# A nanobody against an enamine/imine deaminase

The starting design was a 126-residue nanobody with no well-defined position on its target, an enamine/imine deaminase from Pseudomonadota. All structures and binding changes here were computed predictions, not measurements.

Target sequence: MIRRHARTPIMHRVVEHNGVLYFGGIVADDRSLSMKGQTAQILAKVGKLLEENGSDKGKVLAATLYITDMALKDEMNAAWTEWFGAEDLPTRATIGVADLGPDTLIEVVVTAARG

Starting nanobody: QVQLQESGGGLVQPGGSLRLSCAASGFTLRNYNTYWVRQAPEKGLEWVSTIRKRSGRTYYKDSVKGRFTVSRDNAKNTLYLQMNSLKPEDAAQYYCAKSTGRRVGDGDSGLSYLYRGQGTQVTVSS

In silico complex, binder last:
Amino acid sequence: MIRRHARTPIMHRVVEHNGVLYFGGIVADDRSLSMKGQTAQILAKVGKLLEENGSDKGKVLAATLYITDMALKDEMNAAWTEWFGAEDLPTRATIGVADLGPDTLIEVVVTAARG
Amino acid sequence: QVQLQESGGGLVQPGGSLRLSCAASGFTLRNYNTYWVRQAPEKGLEWVSTIRKRSGRTYYKDSVKGRFTVSRDNAKNTLYLQMNSLKPEDAAQYYCAKSTGRRVGDGDSGLSYLYRGQGTQVTVSS
């Protein structure tokens, strides 16, 4: 059974199938923040979404990170590793992209186990 | 050929100021993301600031925000870093850098992609 939550005109922000949660892309609310700040804000939003859907950071399976400036990767990693801790790090790919819209340095797509 | 030449380093007391310059040749600064990075003794390379291509938007490492200002003079094709309120922890070899467009796996440092000049030494006396 596929379950879809948080409908918008062009997507669902959460889809669940076979105990796996697929989240839509997440960006920071305050785009004036540094890479470290935008990453930290994204992770806070991920934590809330996980909790709301019966999951937690220890159940994140995979993440894809889209960033507009690869030189800022270490600042991103600092926020990332601080939030997850070593035990809960998911699989990951970081991909450099040309543009994510005004002032947006990073967008994250997360897949997690439920329950 | 791409060249970056840093200058303006020196010895300064805590609380002092320095202005670093980076003369670029072989490319037009405003067409690339450009950066200041630094390396202190026995430490890895550390990102300090970015000025983005097209938009010109600037970003700073949190520890230097409000004290350092990156700027670009397009007529001189020169990048600057104004450093105010210098602290002993700011002492390092400073490099200007540009992106190279190279891509590696997620296990690698993002700074490994950068083309850097020779650097200029900043020393802050205690």

Numbering runs sequentially along each chain and follows no antibody scheme. Every substitution was in the binder, and each variant was built on and compared with the best design so far, the incumbent.

## The CDR loops

The first variant, T50R/L111T, put a long cation into CDR2 and a small polar side chain into CDR3. Neither old residue had an assignable partner. Once these substitutions were made, the predicted interaction was undermined. The placement stayed uncertain, so no contact explained the loss.

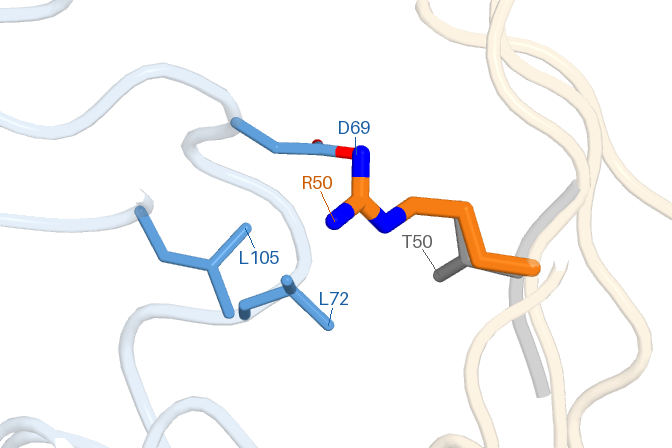
T50R with target D69, L72 and L105; in close-ups the old side chain is gray, the new one orange and target residues blue. In every panel, a dashed line is a polar contact in that particular model; only those that persist from model to model count as bonds in the text.

Y35I/D106Q removed an aromatic ring from CDR1 and a charge from CDR3, again at positions without known partners. In this variant, modelled recognition of the target was poorer than in the incumbent. There was still no reliable pose to interpret.

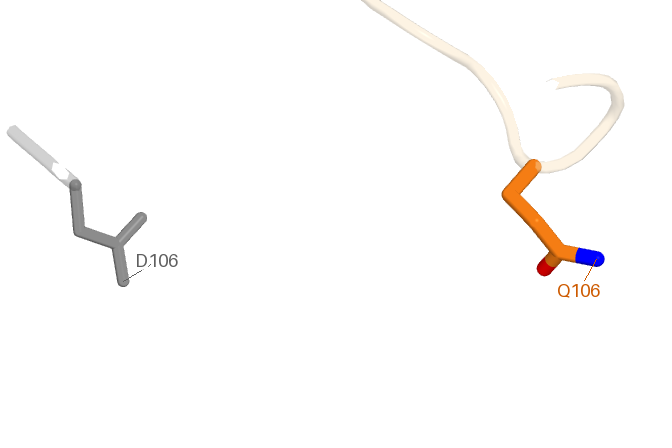
D106Q, with the old binder laid onto the new pose and no target residue near enough to draw.

R52Y/L111K took a positive charge out of CDR2 and added one to CDR3, with the old contacts equally undefined. Introducing the pair gave looser predicted binding. The binder remained unsettled, leaving the cause open, and the starting design was kept.

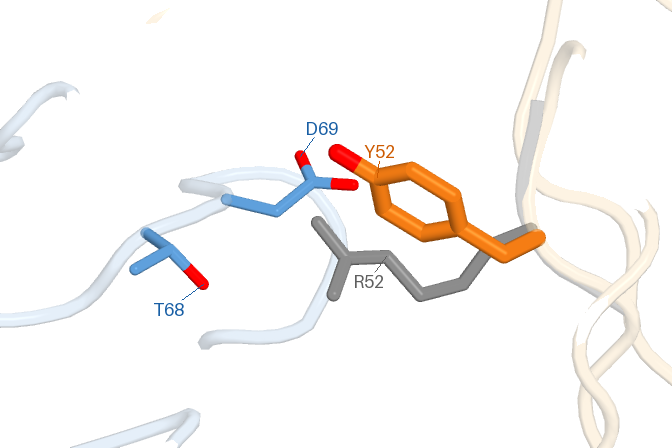
R52Y with target T68 and D69, the old binder laid onto the new pose.

Y59W/D108E enlarged a CDR2 aromatic and lengthened a CDR3 acid, neither of which had a defined partner. This binder was a stronger predicted hit and became the incumbent. It took up a credible pose, with W59 against target D103 and L105, and E108 in a backbone hydrogen bond with target K73. The broader indole plausibly supplied more packing surface, although either substitution could have driven the gain.

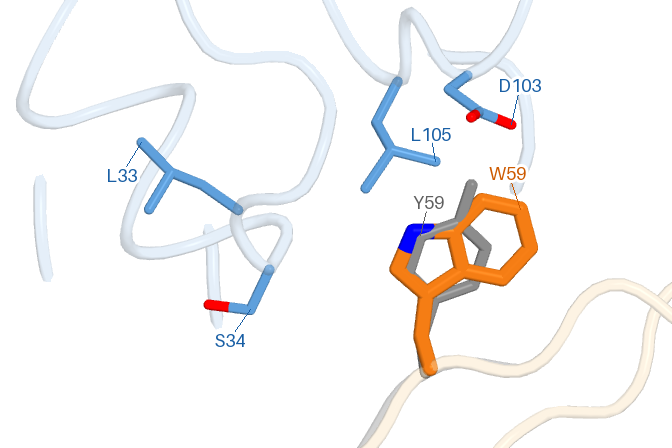
Y59W with target L33, S34, D103 and L105.

## CDR3 and the target's M70–E75 helix

V104Y/L114F put aromatics into CDR3, where V104 had rested against target M70 and L114 against target A71. The computed hold on the target became far looser, and the pose was no longer dependable. The rings may have been too bulky to lie along this helix, but their effects were not separated.

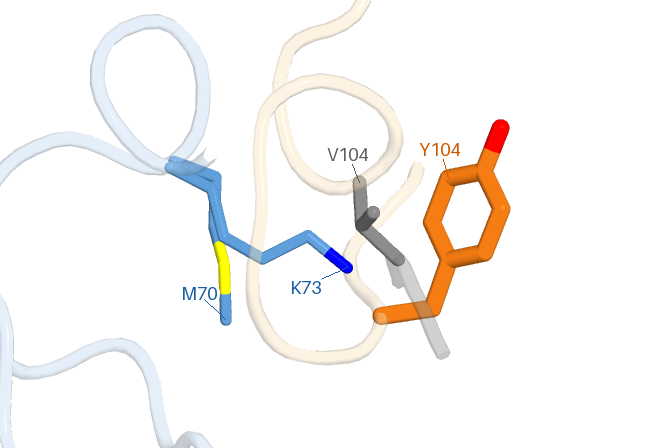
V104Y with target M70 and K73, overlaid on the earlier design's pose.

N31D/S112K added an acid to CDR1 and a base to CDR3, at positions with no persistent target contact. Once both were in place, the predicted interaction was strengthened, and they were carried forward. Neither new side chain engaged the target steadily, but binder G110 gained a backbone hydrogen bond to target D74. That suggested an indirect effect on loop shape.

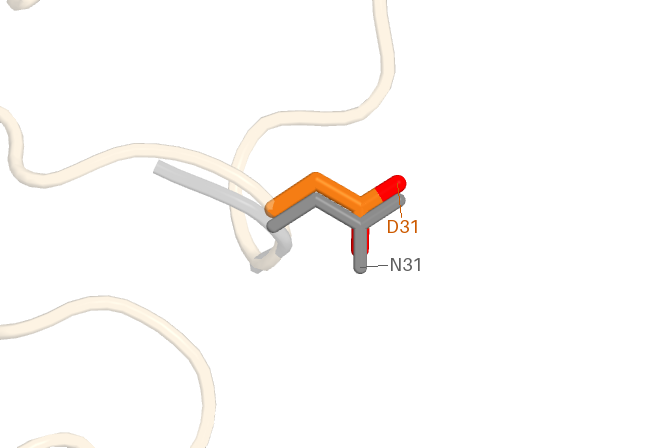
N31D, with no target residue near enough to draw.

D106Q/G110V altered two bonded CDR3 residues. D106 had made a salt bridge to target R92, a hydrogen bond to T94 and a backbone hydrogen bond to K73, while G110 had its backbone bond to target D74. In this variant, predicted recognition was far poorer than in the incumbent, and no reliable pose remained. Glutamine cannot pair charges with arginine, and valine restricts a backbone that glycine leaves free, so either could have dislodged the loop.

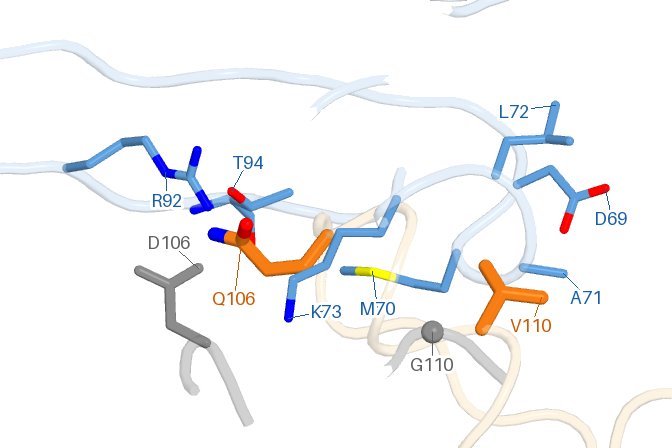
D106Q and G110V with target residues including K73, R92 and T94, overlaid on the earlier design's pose.

## CDR2 and the target's D103 loop

R52V/G107E changed two peripheral residues: R52 in CDR2 had only grazed target A98, and G107 in CDR3 had brushed target K73. Introducing them gave tighter predicted binding and a new incumbent. V52 made no lasting contact and E107 still only skimmed K73, but binder W59 now also lay against target L33 and S34. Removing the long arginine may have let CDR2 settle, or the added negative charge may have suited the nearby lysine.

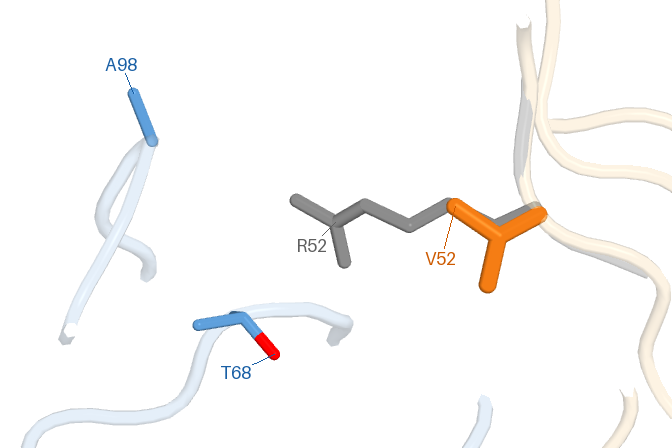
R52V with target T68 and A98.

R57S/L114I shortened R57, which had lain against target D103 and formed a salt bridge with it, and moved the branch point of L114, which had touched target A71. This binder was a far weaker predicted hit than the incumbent. S57 scarcely reached D103, I114 lost steady contact, and binder D62 lost its hydrogen bond to target S34. W59 picked up target S32, apparently too little to offset the missing charge pair and packing.

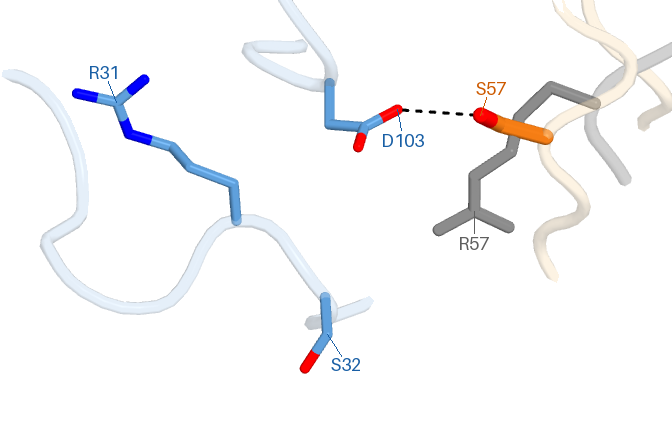
R57S with target R31, S32 and D103.

D31N/W59Y restored two starting residues. D31 had no stable partner, whereas W59 had covered target L33, S34, D103 and L105. The effect on the modelled hold was a loosening. Y59 kept only S34 and L105, and the bond from binder D62 to target S34 disappeared. The smaller ring probably covered this patch less well, though an indirect cost at position 31 remained possible.

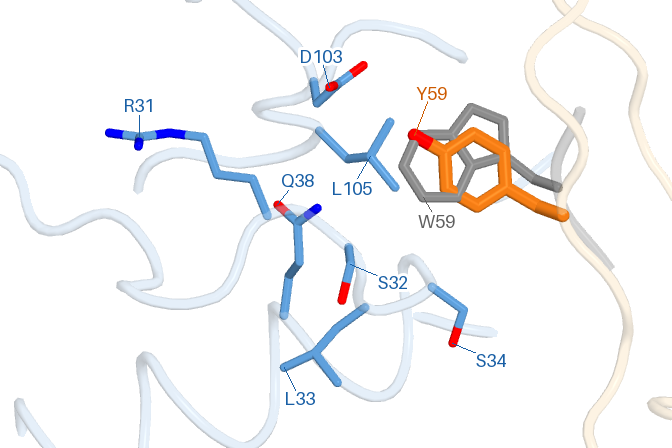
W59Y with target residues including L33, S34, D103 and L105.

W59Y/S99E made the same reduction over that patch and placed an acid at CDR3 position 99, where serine had no consistent target contact. Once these were made, the predicted interaction was severely undermined, and the binder lost its defined placement. Since Y59 had allowed a pose in the preceding variant, E99 may have added a penalty by disturbing the base of CDR3.

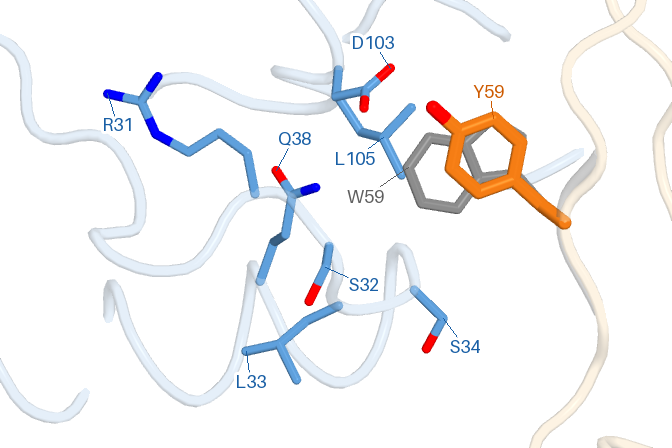
W59Y overlaid on the earlier design's pose, with target residues including L33, S34, D103 and L105.

R57S/L111K removed the arginine paired with target D103 and put a charge where L111 had leaned on target A71. In this variant, computed recognition was far poorer than in the incumbent, with no trustworthy pose. Both variants carrying R57S had fared badly, which pointed to the salt bridge, but each had also changed a leucine touching A71.

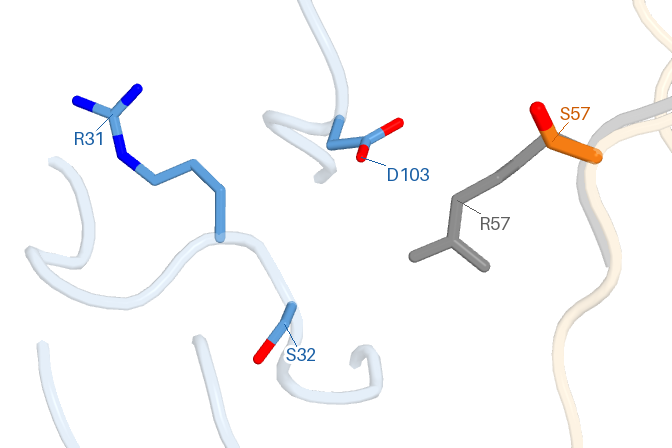
R57S with target R31, S32 and D103, overlaid on the earlier design's pose.

## CDR3 beside target K73 and D74

V104P/S109M replaced the valine against target M70 and the serine hydrogen-bonded to target D74. Introducing them gave far looser predicted binding, and the placement became uncertain. Proline could have distorted the loop, while methionine had no hydroxyl to offer the aspartate.

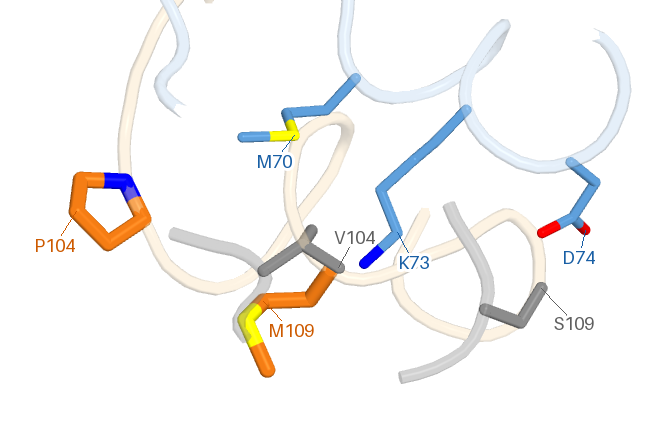
S109M and V104P with target M70, K73 and D74, overlaid on the earlier design's pose.

L29I/E108D exchanged a CDR1 leucine without steady target contact for its isomer and shortened E108, which had a backbone hydrogen bond to target K73. This binder was a far weaker predicted hit than the incumbent and could not be placed reliably. A backbone contact did not readily explain such sensitivity to conservative side-chain changes.

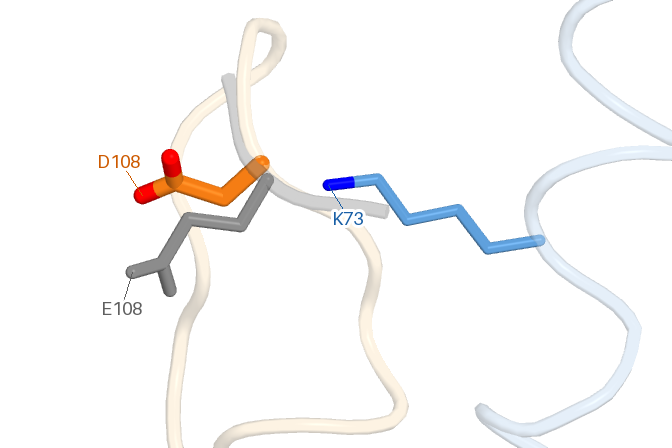
E108D with target K73.

L29I/G105S paired the same CDR1 substitution with a serine in place of G105, which had also made a backbone hydrogen bond to target K73. The predicted hold tightened, and this variant became the incumbent. I29 made no steady contact and S105 only grazed K73, but binder D106 gained a salt bridge to that lysine, perhaps through a small shift of the loop. The tolerance of I29 here made E108D the likelier cause of the preceding loss.

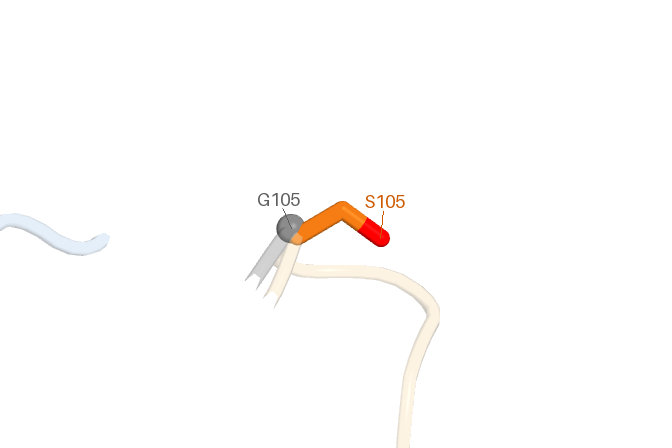
G105S, with no target residue near enough to draw.

## The whole interface

That last incumbent was the best design overall, with a confidently modelled interface and far better predicted binding than the start. It carried L29I/N31D/R52V/Y59W/G105S/G107E/D108E/S112K.

Final nanobody: QVQLQESGGGLVQPGGSLRLSCAASGFTIRDYNTYWVRQAPEKGLEWVSTIVKRSGRTWYKDSVKGRFTVSRDNAKNTLYLQMNSLKPEDAAQYYCAKSTGRRVSDEESGLKYLYRGQGTQVTVSS

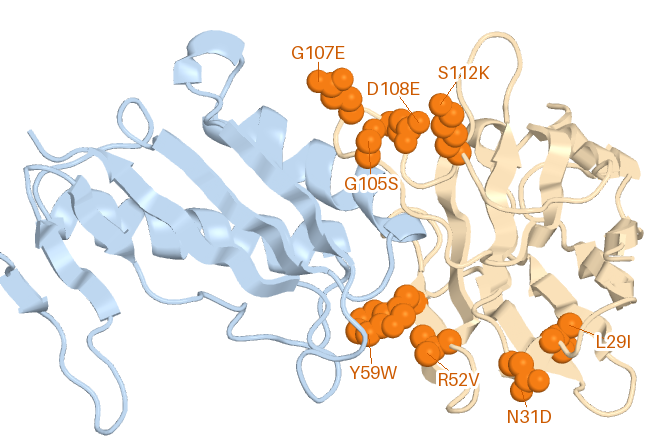
The final complex, with the target pale blue, the binder pale orange and side chains that differ from the start as orange spheres.

The predictions favored a CDR3 fitted closely along the target's helix, with aliphatic V104 against target M70, and L111 and L114 against target A71. Polar bonds completed the fit: an aspartate at 106 engaged target K73, R92 and T94, while S109 and the backbone at G110 bonded to target D74. Glutamate seemed preferable to aspartate at 108, for reasons the contacts left unclear.

In CDR2, the predictions favored a broad aromatic at 59 over target D103 and L105, and an arginine at 57 to pair with D103. Around these, binder N33 and Y35 hydrogen-bonded to target D69. The framework also contributed, with W47 against target L72 and E75, K61 paired with target E75, and D62 bonded to target S34, though these three were never varied.

The predictions disfavored variants that neutralized D106, shortened R57 or W59, enlarged S109 or G110, or put rings, charge or different branching into the aliphatic contacts. Since substitutions always came in pairs, each single-position preference remained an inference. Once a pose was established, the predicted gains came from keeping those side chains and adjusting residues around them.